# Shaping a nanobody against archaeal ribosomal protein eL30

Target, the large ribosomal subunit protein eL30: MPKAKVRIEDELKILVNTGKVILGAKRTLHMLKLGKLKMVIVAKNCPSPYYEDIIETCEIANVPYIIYSGSGKALGFACKRPHVISALGIIDFGSSRLDTFIERKQEKGAE

Starting nanobody: QVQLQESGGGLVQPGGSLRLSCAASGTDYEPPNLGWYRQAPGKERELVASITYLGNTNYAESVEGRFTISRDNVKNTLYLQMNSLKPEDTAMYYCRDGLFGSWGQGTQVTVSS

Backbone model:
Amino acid sequence: MPKAKVRIEDELKILVNTGKVILGAKRTLHMLKLGKLKMVIVAKNCPSPYYEDIIETCEIANVPYIIYSGSGKALGFACKRPHVISALGIIDFGSSRLDTFIERKQEKGAE
Amino acid sequence: QVQLQESGGGLVQPGGSLRLSCAASGTDYEPPNLGWYRQAPGKERELVASITYLGNTNYAESVEGRFTISRDNVKNTLYLQMNSLKPEDTAMYYCRDGLFGSWGQGTQVTVSS
Repeated sequence: MPKAKVRIEDELKILVNTGKVILGAKRTLHMLKLGKLKMVIVAKNCPSPYYEDIIETCEIANVPYIIYSGSGKALGFACKRPHVISALGIIDFGSSRLDTFIERKQEKGAE
Repeated sequence: QVQLQESGGGLVQPGGSLRLSCAASGTDYEPPNLGWYRQAPGKERELVASITYLGNTNYAESVEGRFTISRDNVKNTLYLQMNSLKPEDTAMYYCRDGLFGSWGQGTQVTVSS
């Protein structure tokens, strides 16, 4: 039976299949500084200085982010890639539910 | 979803101190933003203090200078040191994962003479 835990790995599969993402710590930091990302996921073992720079930039720019407890290897596997992905940036959530964990605005047309 | 457990509440006299704790666990991510809220009877929950992963803090004006929020990212634990307590601080105190809106069960703080 499913547990009450949120599994980011499960949402990542949907995200990469249906959304638009930037993969890799260097590319993520670059797009983050350009203001192009809606959300960032960074692995806890993301190497310096990218780990610190990504987190600091997210906090300064008020961009939502998640610190993934697994390794960049596990994050890469969740994204169906054969290499380490220490961070990724989200441009379009697609059908993933990661957008529902950030406060949504329900405009009137919405209900 | 992060699992949250508050502790450390109790009954104290005005001017006293308490330290609240909140243990966060249960997910494949660590919450980047954590906060303490409180709710007095008949009132809505209000922000008391928040802290980011990097340690940037924000306090309600009513508690600034008296309360100190801190976190231990190794233990994944959130703290609220409450000094110089006043009767108006009486409330149920909740911790919150600010990114996903998760709430703890709450711990009661009662300040009475």

The site centers on the target strand from Tyr65 to Tyr68. The nanobody's first binding loop, CDR1, runs along it and reaches target Ile8. CDR2 meets the helix carrying target Ile55 and Glu59, while CDR3 lies against target Ile66, Phe101 and Glu103.

All structures and effects on binding here are computed judgments of a modelled interface, with nothing measured. Numbering is sequential along each chain, not by antibody convention, and residues belong to the nanobody unless marked as the target's. Each mutant is made from the parent sequence, the best design so far.

## The loops flanking the target strand

Tyr29Trp + Pro32Glu + Arg96Lys + Phe100Leu comes out far behind in the prediction. In the parent, Tyr29 and Phe100 both rest against target Ile66, and Arg96 forms a salt bridge with target Glu103. Resizing both aromatics may spoil that fit, but the mutant has no reliable placement from which to read new contacts.

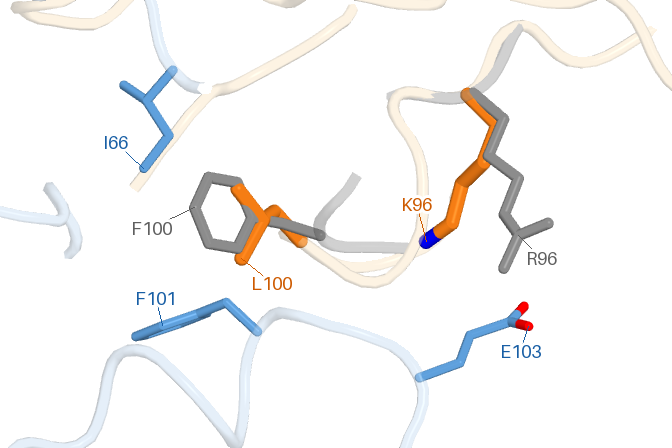
Phe100Leu and Arg96Lys are overlaid on the parent pose, with old side chains gray, new ones orange, and target Ile66, Phe101 and Glu103 blue. These views use one predicted model apiece and draw its polar contacts as dashes; a bond that most other predictions lack is treated as absent in the text.

Asp28Asn + Leu54Ile + Arg96Ser is predicted to weaken binding greatly, and its pose is uncertain. Asp28 hydrogen-bonds to the backbone of target Ile8 and Glu9, a job that suits a carboxylate. Neutral asparagine may do it less well, and serine cannot replace the Arg96 salt bridge.

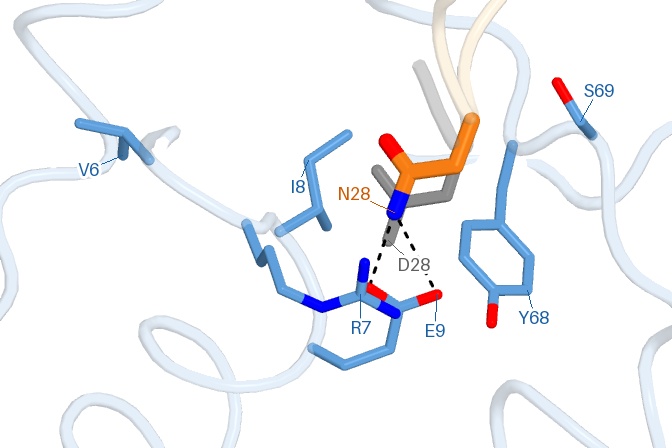
Asp28Asn is shown near target Ile8, Glu9 and Ser69.

Gly26Arg + Thr27Trp + Asp28Ser + Tyr29Leu falls far behind in the prediction, without a settled pose. Gly26 and Thr27 make little contact, so the likelier costs are shortening Asp28 and removing the Tyr29 ring from beside target Ile8 and Ile66.

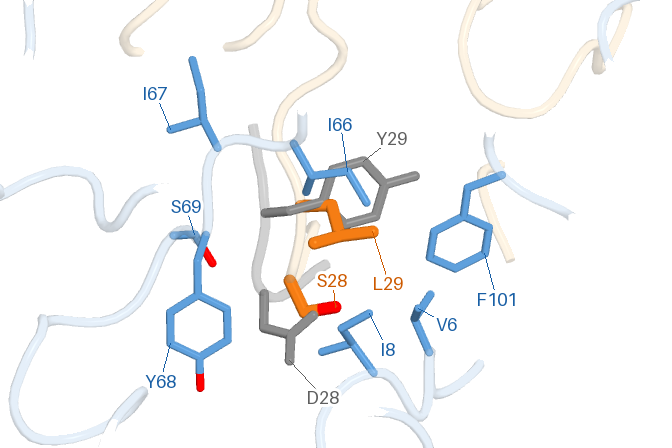
Asp28Ser and Tyr29Leu appear with target Ile8, Ile66 and Ser69.

With Tyr29Leu + Thr52Tyr + Leu54Val + Phe100Trp, predicted binding weakens sharply. The small Thr52 hydrogen-bonds to target Glu59, and tyrosine would hold its hydroxyl much farther out. Tryptophan might also crowd target Ile66 and Phe101, though the model is too uncertain to show this.

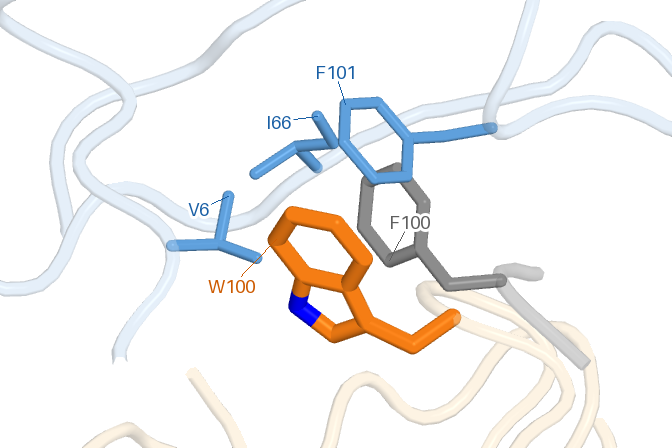
Phe100Trp is overlaid on the parent pose beside target Val6, Ile66 and Phe101.

## The helix face and the strand edge

Glu30Leu + Asn33Ile + Tyr53Phe + Leu54Arg lands far behind in the prediction. It removes the groups that link Glu30 to target Lys44 and Tyr53 to target Tyr51. It also puts a charge where Leu54 lies along the target helix. No dependable pose separates these effects.

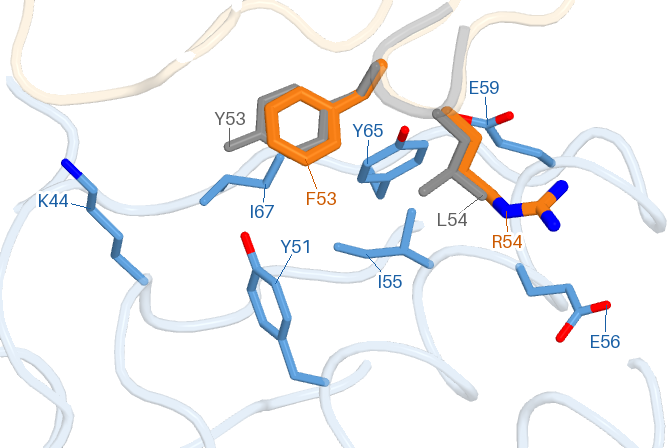
Tyr53Phe and Leu54Arg are shown with target Tyr51, Ile55, Glu56 and Glu59.

Tyr53Phe + Leu54Arg + Leu99Ile + Phe100Ile is predicted to weaken binding. Leu99 and Phe100 cover target Ile66 in the parent. Isoleucine is also hydrophobic but branches closer to the backbone, so it may fit differently. The new contacts are unresolved.

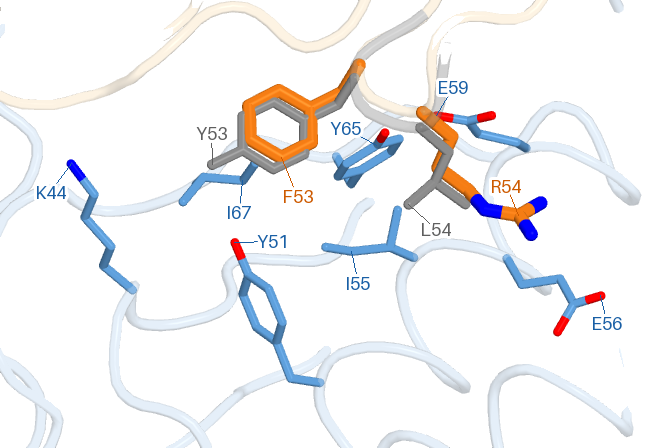
Tyr53Phe and Leu54Arg appear near target Ile55, Glu59, Tyr65 and Ile67.

The prediction puts Tyr29Phe + Pro32Gly + Arg96Gly + Leu99Ser far behind, with no trustworthy placement. Glycine cannot pair with target Glu103 as Arg96 does, and serine offers target Ile66 little nonpolar surface. The added glycines may also loosen the loops.

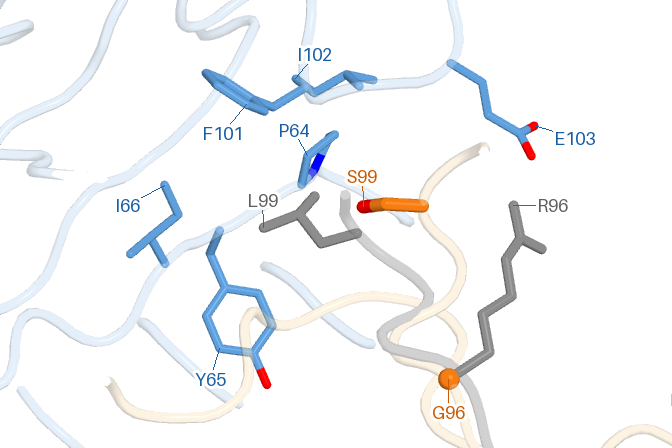
Leu99Ser and Arg96Gly are overlaid on the parent pose near target Ile66, Phe101 and Glu103.

Thr27Ile + Glu30Ile + Pro32Ser + Tyr53Phe comes out far ahead in the prediction and becomes the parent sequence. The pose shifts, and Ser32 gains a hydrogen bond to the backbone of target Tyr65. Unlike proline, serine has a backbone NH and a hydroxyl to offer a strand edge. Ile30 gives up the salt bridge to target Lys44 but keeps its backbone bond to target Ile67 and now lies against that residue.

Phe53 loses the hydrogen bond to target Tyr51 while staying against target Ile55 and Ile67, and Ile27 makes no lasting contact. Asp28 gains a further bond to target Ser69. A closer match to the strand plausibly explains the gain, although no single mutation can be credited.

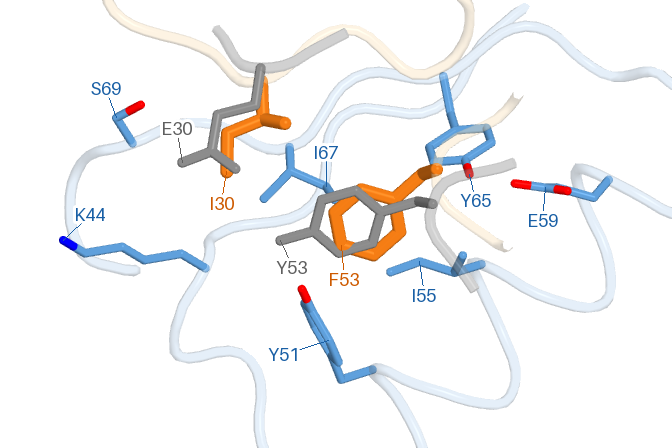
Tyr53Phe and Glu30Ile are shown with target Lys44, Tyr51, Ile55 and Ile67.

Asp28Phe + Ile30Ser + Thr52His is predicted to weaken binding severely, leaving the pose in doubt. Phenylalanine cannot reproduce the side-chain hydrogen bonds of Asp28, serine offers target Ile67 less hydrophobic surface, and histidine may fit target Glu59 less well than Thr52 does.

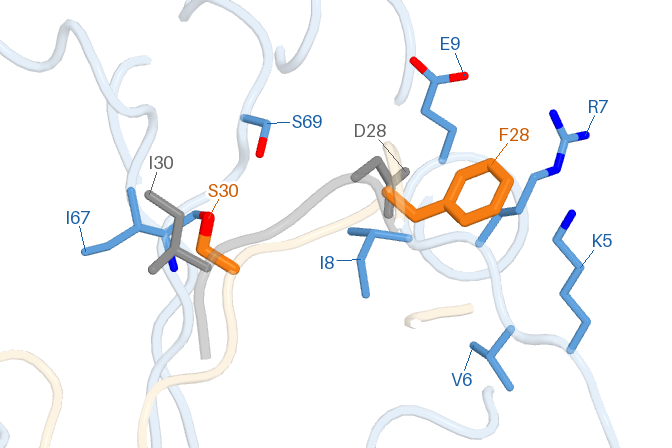
Asp28Phe and Ile30Ser are overlaid on the parent pose beside target Ile8, Glu9 and Ile67.

Ile30Lys + Ser32Pro + Gly98Leu drops far behind in the prediction. Restoring proline presumably costs the bond to the target Tyr65 backbone, while lysine brings a charge next to target Ile67. Without a reliable complex, both remain inferences.

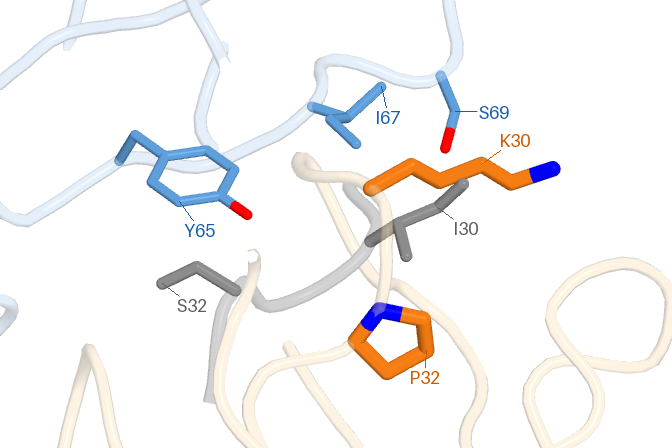
Ile30Lys and Ser32Pro are overlaid on the parent pose along target Tyr65, Ile67 and Ser69.

For Asp28Gly + Tyr29Asp + Leu54Phe + Gly98Glu, predicted binding is much weaker and the placement unclear. Tyr29 now contacts target Ile8, Ile66 and Phe101, a hydrophobic patch where aspartate would probably be costly to bury. Glycine also removes the Asp28 carboxylate.

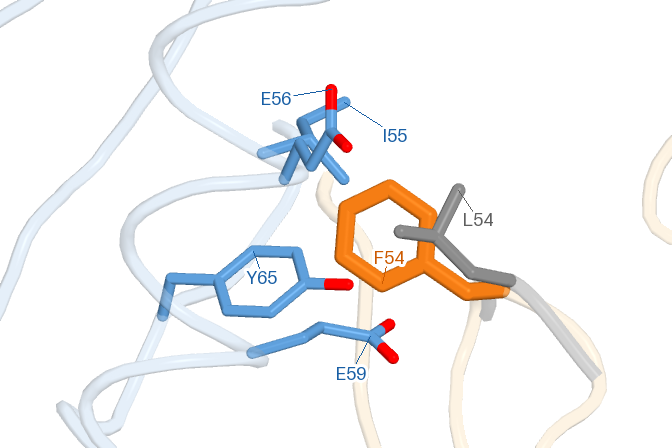
Leu54Phe is overlaid on the parent pose by target Ile55, Glu56 and Glu59.

## The target's C-terminal tail

Ile27Thr + Asn33Tyr + Gly98Asp is predicted to strengthen binding and becomes the parent sequence. Asn33 has no steady partner, whereas the larger Tyr33 reaches target Tyr65 and Arg104, both good neighbors for an aromatic ring. Asp98 only grazes target Glu103, Arg104 and Lys105, and the restored Thr27 brushes target Ser69.

As the pose shifts, Leu99 gains contact with target Pro64 and a backbone hydrogen bond to target Glu103, and Phe100 settles against target Ile66. The benefit may come from tying the target's strand and tail into one binding surface.

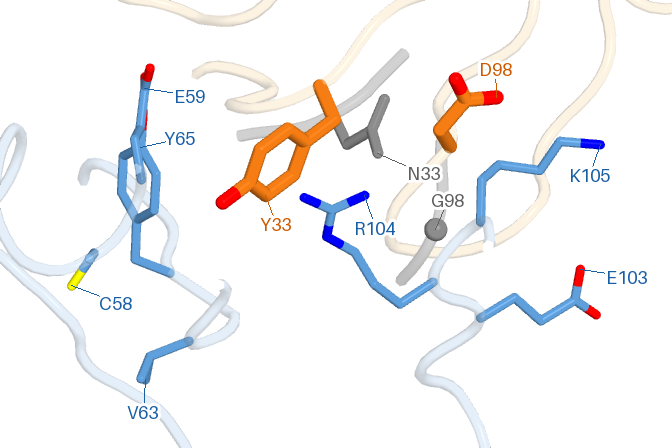
Asn33Tyr and Gly98Asp appear with target Tyr65, Glu103, Arg104 and Lys105.

Leu54Tyr + Asn58Asp + Asp98Tyr trails far behind in the prediction. Bulky rings replace Leu54 on the target helix and Asp98 beside the target tail, while Asn58 has no stable contact to lose. Crowding is possible, but the uncertain pose leaves the cause open.

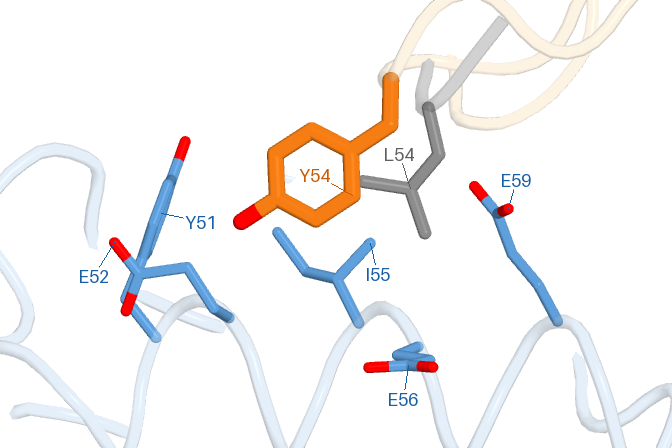
Leu54Tyr is shown against target Glu52, Ile55, Glu56 and Glu59.

Asp28Glu + Asp98Asn + Leu99Asn + Phe100Tyr comes out about level in the prediction, so the parent sequence stays. Glu28 gains a salt bridge with target Arg7 and keeps the bond to the target Ile8 backbone, but loses the one to target Glu9. Asn98 hydrogen-bonds to target Glu107.

Asn99 trades the contacts of Leu99 for target Tyr65 and Ile66. Tyr100 stays beside target Phe101 but leaves target Ile66, Leu98 and Ile102 for target Lys3, Val6 and Thr100. The gains and losses seem to cancel.

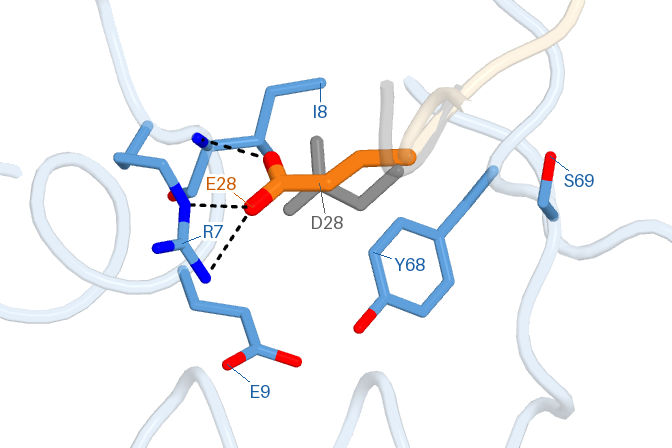
Asp28Glu appears with target Arg7, Ile8, Glu9 and Ser69.

Tyr29Leu + Asn58Leu + Leu99Met is expected to weaken binding greatly. Leucine lacks the broad ring that Tyr29 lays against target Ile8 and Ile66, and flexible methionine may sit less snugly than Leu99 by target Pro64 and Ile102. The mutant's own contacts cannot be assigned.

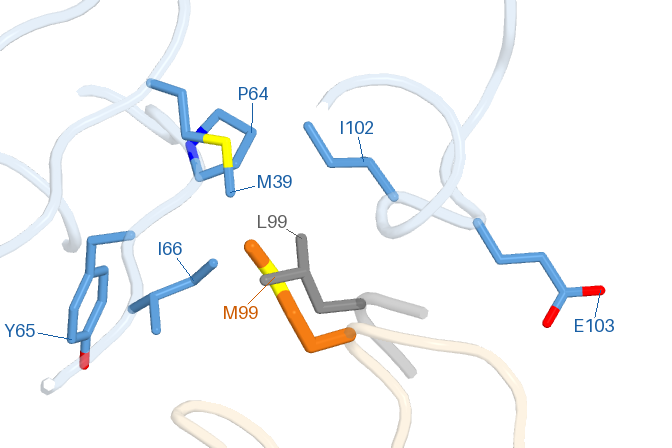
Leu99Met is shown near target Pro64, Ile102 and Glu103.

## The acidic helix and the aromatic contacts

Leu54Phe + Asn58Thr + Leu99Gly comes out far behind in the prediction. In a shifted pose, Phe54 keeps the helix contacts and adds target Glu52, while Thr58 stays unengaged. Gly99 loses the hold on target Pro64, Ile102 and Glu103, and Gln1 leaves target Lys5. These losses may outweigh the new contacts from Ile30 to target Lys44 and from Tyr33 to the target Tyr65 backbone.

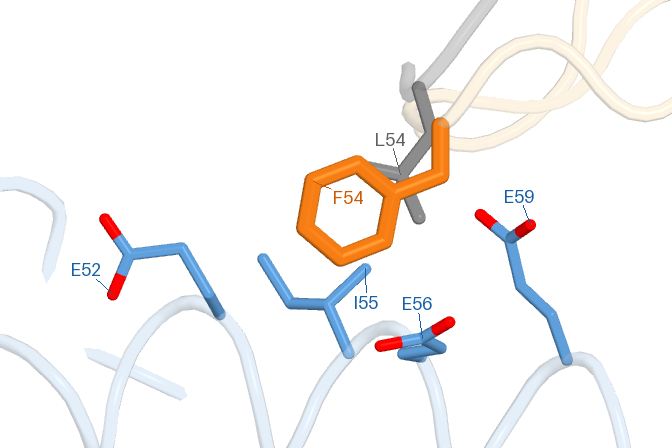
Leu54Phe appears beside target Glu52, Ile55, Glu56 and Glu59.

Tyr33Ile + Leu54Arg + Asn58Lys + Asp98Ala is predicted to weaken binding sharply, even though Arg54 keeps the helix contacts and adds a salt bridge to target Glu56. Ile33 no longer reaches target Tyr65 or Arg104 and, like Lys58, merely skims target Glu111. Ala98 has no steady partner, Phe53 loses target Tyr65, and Asp28 loses its bond to target Glu9. The added charge pair apparently cannot make up for these losses.

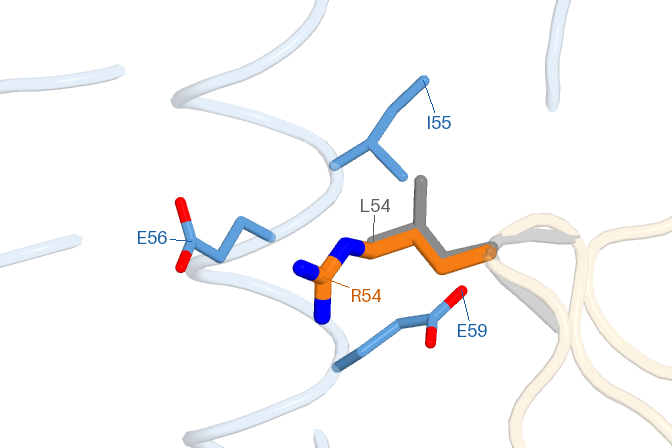
Leu54Arg is shown with target Ile55, Glu56 and Glu59.

Asp28Glu + Tyr29Ile + Tyr33Phe + Arg96Lys falls far behind in the prediction, with no dependable pose. Since Glu28 is tolerated in an earlier mutant, suspicion falls more on losing the Tyr29 ring, the Tyr33 hydroxyl or arginine's reach toward target Glu103.

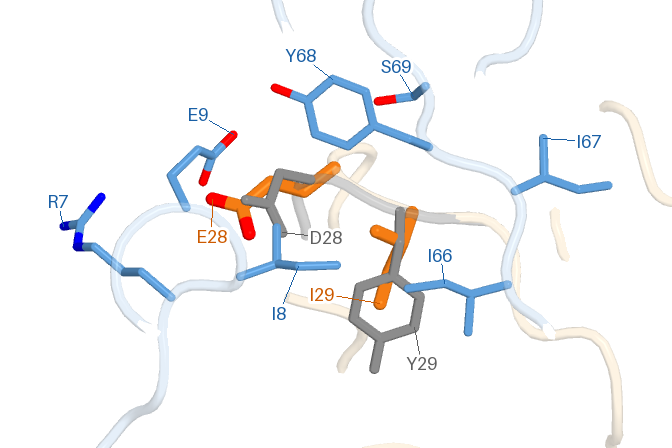
Asp28Glu and Tyr29Ile appear with target Arg7, Ile8, Glu9 and Ile66.

## The whole interface

The best design carries Glu30Ile + Pro32Ser + Asn33Tyr + Tyr53Phe + Gly98Asp. It comes out far ahead of the start in the prediction, with a confidently modelled interface.

Final nanobody: QVQLQESGGGLVQPGGSLRLSCAASGTDYIPSYLGWYRQAPGKERELVASITFLGNTNYAESVEGRFTISRDNVKNTLYLQMNSLKPEDTAMYYCRDDLFGSWGQGTQVTVSS

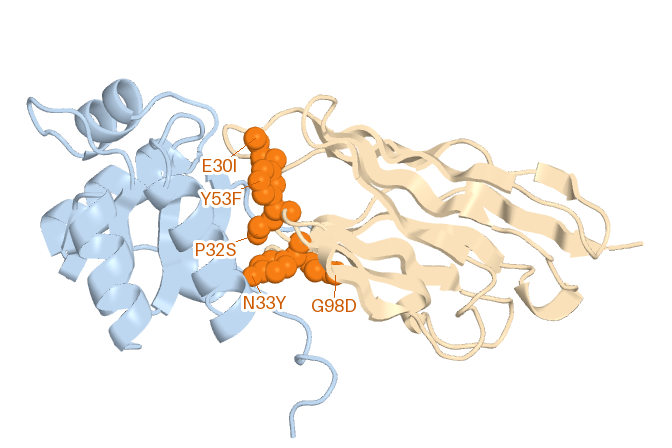
The final complex shows the target in pale blue and the nanobody in pale orange, with side chains that differ from the start as orange spheres.

Because every mutant combines several mutations, preferences at single positions are inferences. The predictions favor a CDR1 that follows the target strand, with hydrophobic Ile30 against target Ile67, small polar Ser32 bonding to the target Tyr65 backbone, and aromatic Tyr33 reaching target Tyr65 and Arg104. They also favor a carboxylate at position 28, by the target Ile8 backbone, and tyrosine at 29, over target Ile8 and Ile66.

At the helix, the favored arrangement has Thr52 and Asn56 hydrogen-bonding to target Glu59, with nonpolar Phe53 and Leu54 covering target Ile55. Toward the tail, Arg96 pairs with target Glu103, while Leu99 and Phe100 cover the hydrophobic surface around target Ile102. Asparagine and tyrosine are tolerated at 99 and 100 in one combination.

The predictions argue against proline at 32, glycine at 99, bulky residues at 52, and trading close nonpolar contact for a surface salt bridge. Every mutant that replaces Tyr29, Leu54 or Arg96, even conservatively, is predicted to weaken binding.